The starting design was a 94-residue helical minibinder against HPr, the phosphocarrier protein of the phosphotransferase system, from Spirochaetaceae.

Target: MREKTITLTNPKGIHARPSAMILKTAENYQSSIQLIKEGEVADAGDIMAILSLGAMHGDEITIRADGPDEDAAIEHLLEVFARRFDDD

Starting binder: SSEEELKRAEKKLKEFEKTQKKEVKEIAKYLKENIGEKYAKRLKELYKFFLNSVKKLRKKKLSPKERAKSIEKLIERYAFAFKTFLEYVKLENQ

Folding the sequences together gives this model.
């Protein structure tokens, strides 16, 4: 199991496009992937769970991956967050 | 006072819950009739996430000041989540 905590820097937060990107990124991996905000856990394979986080600019998000490809999953998701979901 | 702050926050939460319940019902009907029943079901699911979050918050042992702050954050979280869901539906159906 790997975890990394980041602060959300994109101005619009995890709105519709980032939510879809997180979902599609997570689909590439066998590992169980979760987003955690203020104790609330969202399965990254569940679009409704991601949306329900209501994650906004400045929120801390913990990305947790557990499985055979957990390192690759974490690295890919960290990159997606670091590039701010390629948000305009 | 912290007690008055909490009372105001709880009133805001009750009003938000009531308003969102009405809007979810109206928008779910629109989605079911015009876009797709799955989106109506998903919107109702999001409202259930909200209610469950309220329930979890009520179970937490918090000071009045902490509870008021948590209520305000929960309202902000779900106002954003409901807005984002509608944007997501729009994006998927362009």
């Amino acid at each position: 199991m790997r975890e990394k905590t980041i602060t959300l820097t994109n101005p619009k937060g995890i709105h519709a496009r980032p939510s879809a990107m997180i979902l599609k990124t997570a689909e590439n991996y066998q590992s169980s992937i979760q987003l955690i905000k203020e104790g609330e856990v969202a399965d990254a394979g569940d679009i409704m769970a991601i949306l329900s986080l209501g994650a906004m600019h400045g929120d801390e998000i913990t990305i947790r991956a557990d499985g055979p490809d957990e390192d690759a999953a974490i690295e890919h998701l960290l990159e997606v967050f670091a590039r701010r979901f390629d948000d305009d | 006072s912290s007690e008055e702050e909490l009372k105001r926050a709880e009133k805001k939460l009750k009003e938000f819950e009531k308003t969102q319940k009405k809007e979810v019902k109206e928008i779910a009907k629109y989605l079911k009739e015009n876009i797709g029943e799955k989106y109506a079901k998903r919107l109702k699911e999001l409202y259930k996430f909200f209610l469950n979050s309220v329930k979890k918050l009520r179970k937490k042992k918090l000071s009045p000041k902490e509870r008021a702050k948590s209520i305000e954050k929960l309202i902000e979280r779900y106002a954003f989540a409901f807005k984002t869901f509608l944007e997501y539906v729009k994006l998927e159906n362009q």

Structures and effects on binding all came from computation, with no experiment behind them.

The binder met the target through its second and third helices. From helix 2, R42, E45 and F49 gathered around target M48, while L46 and F49 lay against target S52. From helix 3, F80 covered target I14, H15, G54 and M56, with E76 also on M56. Binder T84 touched target H15, A16 and L51, F85 met M48 and L51, Y88 met I47, and L91 met A16.

Binder R77 rested on target L53 and hydrogen-bonded to the backbone of S52 and L53, close to the like-charged K37. Binder K56 and K73 formed salt bridges with target E40 and E38, respectively.

Each mutant was built from and compared with the best design so far, called the template. Mutations always refer to the binder.

## Mutant 1: R42Y, F80S, L91M

Binding, given R42Y, F80S and L91M, was predicted to drop. The mutant could not be placed reliably on the target. In the template, R42 had touched target M48, L91 had touched A16, and F80 had spanned the patch around H15 and M56. Serine cannot cover what a phenyl ring covers, making F80S a plausible cause, but the three effects were not separated.

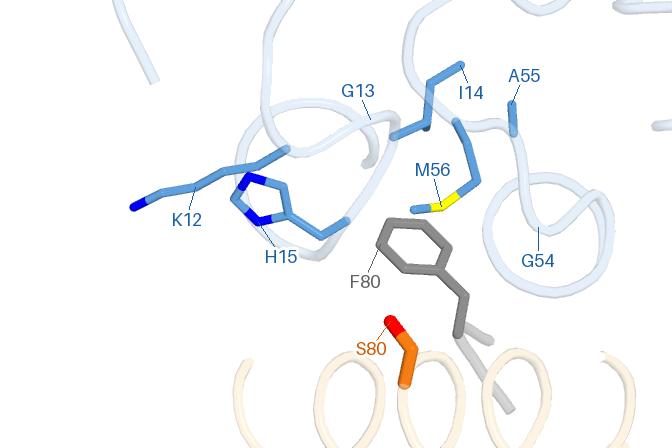
F80S beside target I14, H15, G54 and M56, with the old side chain gray, the new one orange and target residues blue. The close-ups each come from a single predicted structure, whose polar contacts are dashed; the discussion ignores those that don't recur across predictions.

## Mutant 2: S53I

S53I was flagged as probably looser than the template. S53, on helix 2, had made no consistent contact with the target, and the mutant's placement was uncertain. A larger, branched side chain may have crowded its surroundings, though no lost contact accounted for the result.

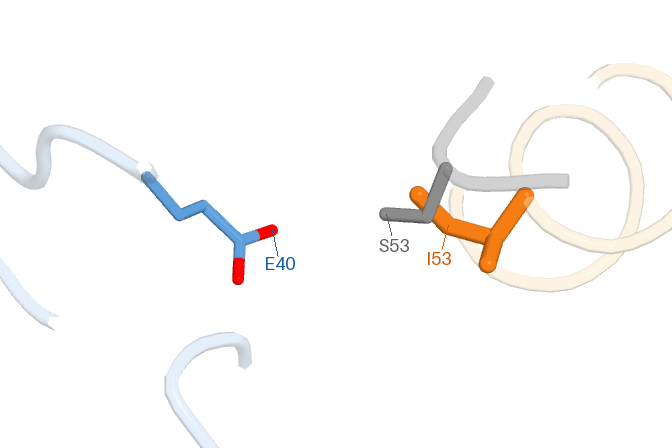
S53I with target E40.

## Mutant 3: Y88D

The Y88D mutant was predicted to bind worse. Tyrosine had rested against target I47, and with aspartate no dependable arrangement emerged. A short, charged side chain is costly to bury and was probably a poor partner for that hydrophobic residue.

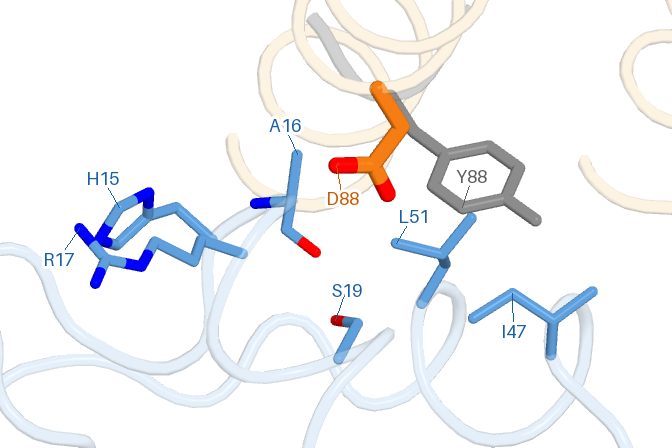
Y88D, overlaid on the earlier design's pose, with target A16, I47 and L51.

## Mutant 4: F49Y

With F49Y, the binder was expected to grip the target far better. Tyrosine lay against target M48 and S52, just as phenylalanine had. The added hydroxyl may have suited this partly polar surface, but no new hydrogen bond appeared, and the contacts did not explain so large a gain. This mutant became the template.

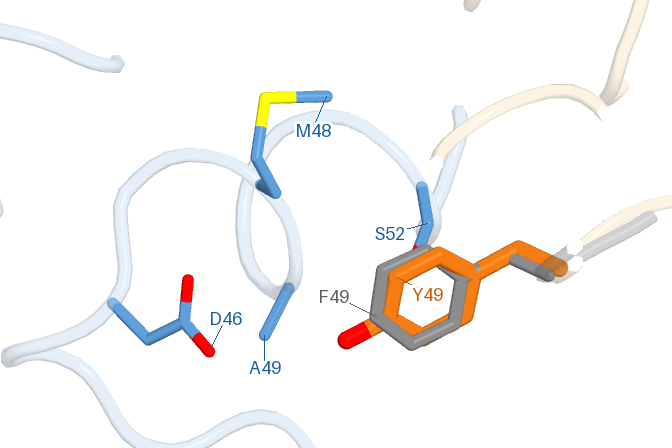
F49Y with target D46, M48, A49 and S52.

## Mutant 5: R42T

Given R42T, predicted binding fell sharply. Threonine still touched target M48, but binder E45 and F85 both lost their contact with it, and binder R77 lost its hydrogen bond to the backbone of target L53. Arginine's long side chain may have helped seat M48 among its neighbours in a way that threonine could not.

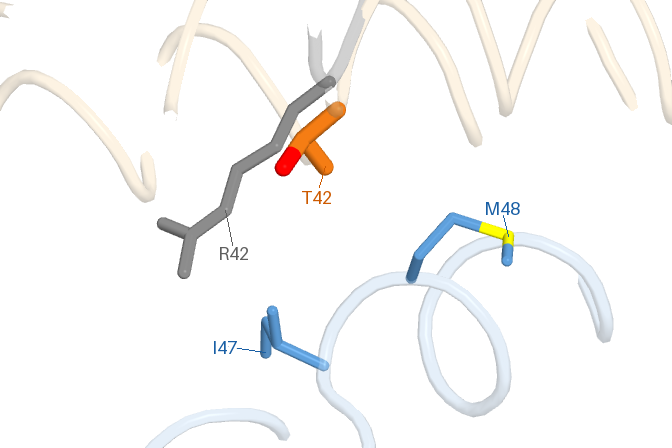
R42T with target I47 and M48.

## Mutant 6: L46M, F80H, F85Y

L46M, F80H and F85Y together were flagged as probably far looser than the template. The modelled complex was too uncertain to read. L46 had lain on target S52, F80 on the H15 and M56 patch, and F85 on M48 and L51. Both ring mutations brought polar atoms to largely nonpolar contacts, which may have hurt, although no single mutation could be blamed.

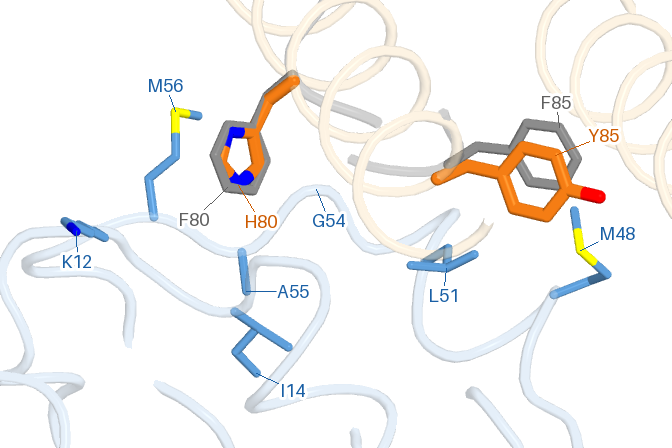
F80H and F85Y, overlaid on the earlier design's pose, with target I14, M48, L51, G54 and M56.

## Mutant 7: T84S

The T84S mutant was predicted to bind about as well as the template. Threonine had touched target H15 and L51; serine, a methyl group smaller, kept only H15. Meanwhile, binder Y88 picked up target A16, perhaps offsetting the loss. The template stayed as it was.

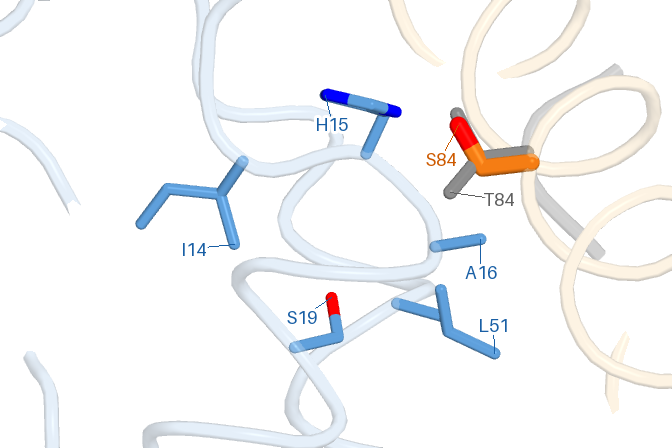
T84S with target H15, A16 and L51.

## Mutant 8: E15K, T19K, T84S

With E15K, T19K and T84S, the binder was expected to hold the target better. Positions 15 and 19, on helix 1, had no stable target contact before or after. S84 again kept target H15 and gave up L51, while binder F80 gained target G13 and Y88 gained A16 and L51.

Since T84S alone had been about neutral, the gain probably depended on one or both lysines. Added positive charge could have favored this acidic target at a distance, or the lysines could have subtly changed the helical bundle. All three mutations entered the template.

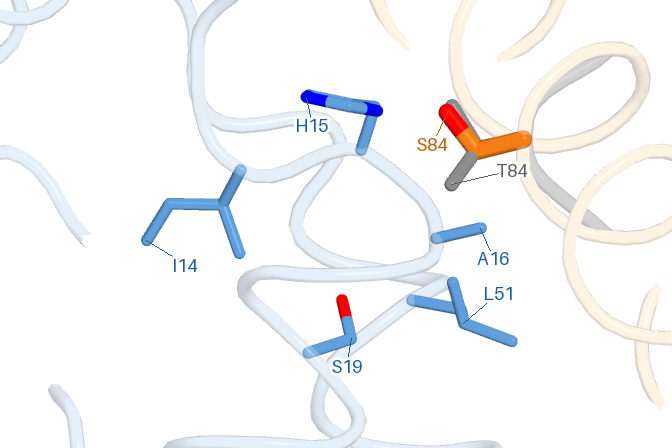
T84S with target I14, H15, A16 and L51.

## Mutant 9: R77G

Computed binding dropped steeply given R77G, and the mutant had no clear position on the target. Arginine had lain against target L53 and hydrogen-bonded to the backbone of S52 and L53. Glycine removes the whole side chain and tends to destabilize helices. Those costs apparently outweighed any relief from repulsion by target K37.

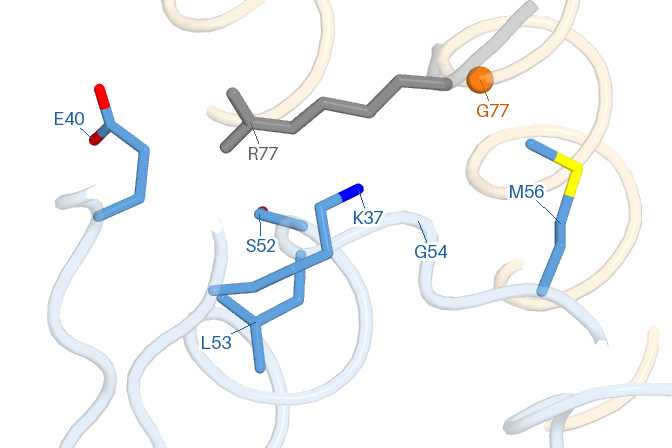
R77G with target K37, S52 and L53.

## Mutant 10: Y49L, K73E, F85Q

Y49L, K73E and F85Q were flagged as a probably much looser combination. No trustworthy complex emerged. Y49L removed the ring from target M48 and S52, K73E put an acid where lysine had paired with target E38, and F85Q offered a polar amide to M48 and L51. Each was a plausible liability, but their shares remained unknown.

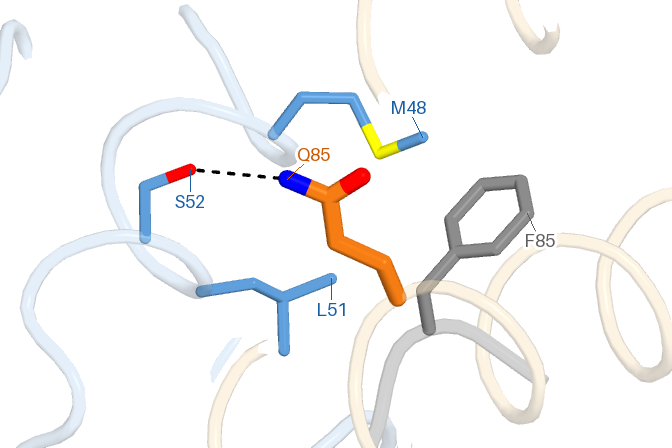
F85Q with target M48, L51 and S52.

## Mutant 11: R42L, P64A, R77G

The R42L, P64A, R77G mutant was predicted to bind far worse. Leucine kept the contact with target M48, and position 64 stayed clear of the interface. G77 only grazed target G54 and M56, with arginine's backbone hydrogen bonds and L53 contact gone. Farther along helix 3, Y88 lost target A16 and L91 lost target R17. R77G had been very costly alone, so it could have sufficed to explain the drop.

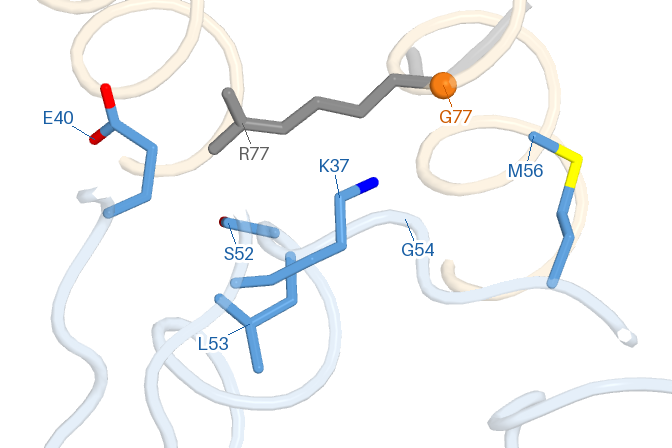
R77G with target S52, L53, G54 and M56.

## Mutant 12: L46F

With L46F, the modelled grip on the target was much weaker. Leucine had sat against target S52, and the phenylalanine mutant could not be positioned with confidence. The larger, rigid ring may not have fitted where helix 2 met the target.

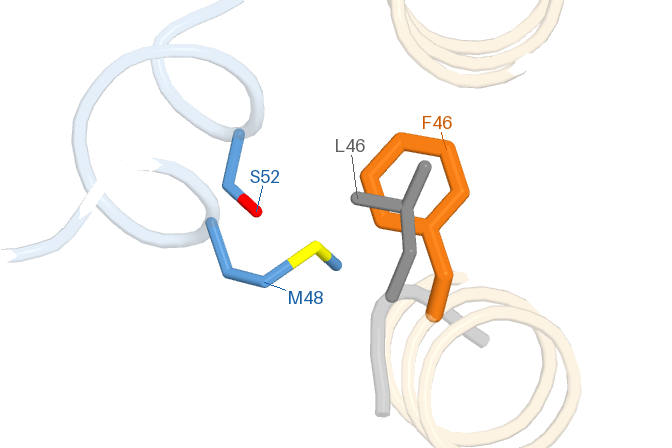
L46F with target M48 and S52.

## Mutant 13: R42M, F80W, E87L

Binding, given R42M, F80W and E87L, was predicted to fall a long way, and the mutant's orientation was unresolved. R42 had touched target M48, F80 had fitted against G13, I14, H15, G54 and M56, and E87 had brushed H15 and A16. Tryptophan may have been too large for the F80 site, but the two lost charges could also have mattered.

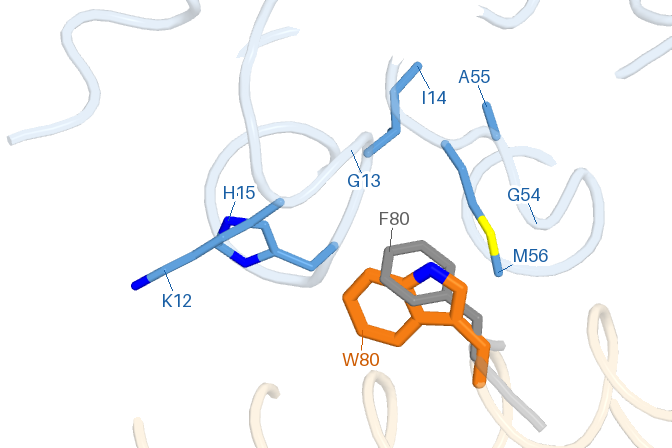
F80W with target G13, I14, H15, G54 and M56.

## Mutant 14: E76M, R77T, A81Q

The combination of E76M, R77T and A81Q was flagged as probably far looser than the template. Its contacts could not be read reliably. E76 had rested on target M56, and A81 had just reached L51 and S52. Threonine was probably too short to replace arginine's backbone hydrogen bonds, and glutamine may have crowded the space alanine occupied. Neither idea was tested separately.

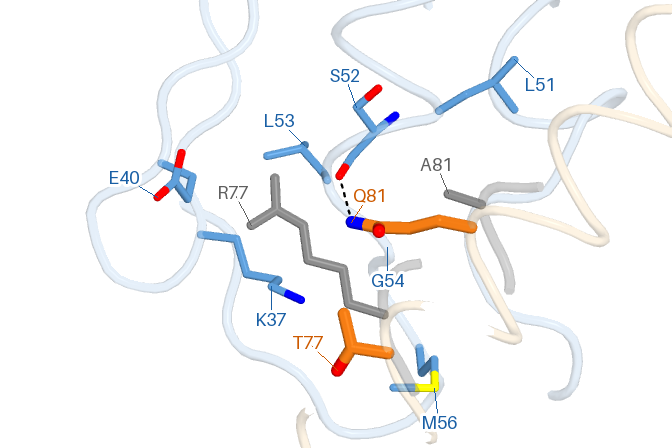
R77T and A81Q with target K37, L51, S52 and L53.

## Mutant 15: F50L

The F50L mutant was predicted to bind better. Neither side chain at this helix 2 position made a lasting target contact, so direct interactions did not explain the gain. Leucine may have changed the binder's internal packing next to Y49. F50L was carried into the template.

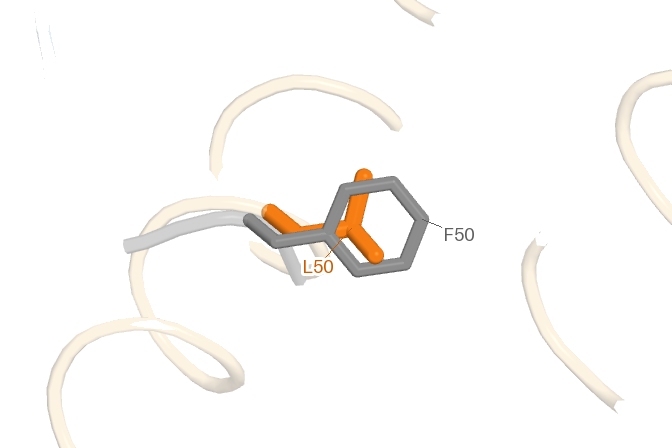
F50L, with no target residue close enough to be drawn.

## Mutant 16: Y88F

With Y88F, the binder was expected to grip less well. Phenylalanine kept target I47 and L51 but lost A16, and a hydrogen bond that the template made between binder E87 and target H15 disappeared. The hydroxyl may have extended the ring's reach and helped position this end of helix 3. Taken with Y88D, this suggested that both ring and hydroxyl mattered.

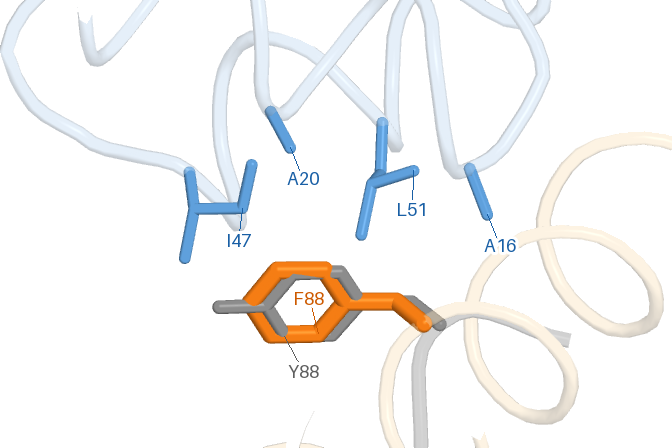
Y88F with target A16, I47 and L51.

## Mutant 17: S53I

Given S53I, predicted binding dropped heavily, more than it had on the starting design. Serine again had no regular target contact, and the isoleucine mutant again lacked a reliable placement. The contacts offered no explanation, though two losses suggested that this position had little room for a branched hydrophobic residue.

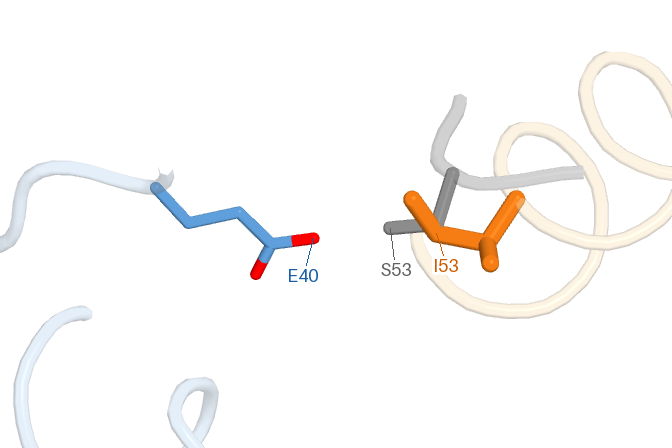
S53I with target E40.

## The resulting design

The best design was mutant 15, carrying E15K, T19K, F49Y, F50L and T84S. It was predicted to bind far better than the start, and its interface was modelled with confidence.

Final binder: SSEEELKRAEKKLKKFEKKQKKEVKEIAKYLKENIGEKYAKRLKELYKYLLNSVKKLRKKKLSPKERAKSIEKLIERYAFAFKSFLEYVKLENQ

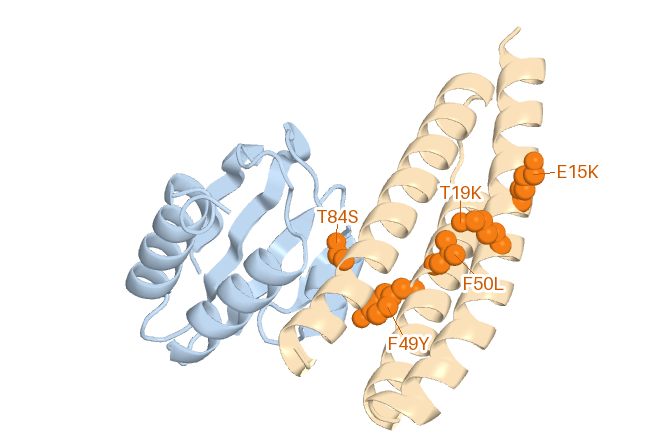
The whole final complex, with the target pale blue, the binder pale orange and side chains that differ from the start as orange spheres.

## What the target wanted

The predictions favored nonpolar cover for target I47, M48 and L51, supplied by binder F85 and Y88, and a phenyl ring at binder position 80 across target G13, I14, H15, G54 and M56. Support for F80 and F85 came from their contacts and from combined mutations only. Tyrosine was preferred to phenylalanine at binder positions 49 and 88. In the final design, Y49 and L46 both rested on target S52.

Long arginine side chains were favored at binder position 42, against target M48, and at 77, reaching L53 and the backbone of S52. Around the edge, binder K56 and K73 paired with target E40 and E38, and binder E87 hydrogen-bonded to target H15. Either serine or threonine served at binder position 84. Away from the interface, the predictions favored leucine at 50 and the lysine pair at 15 and 19, introduced alongside T84S.

They argued against shortening either arginine to threonine or glycine as tried here, placing an acid against target I47, and adding bulk through L46F or S53I. The favored binder kept its central contacts and made only conservative changes at the interface.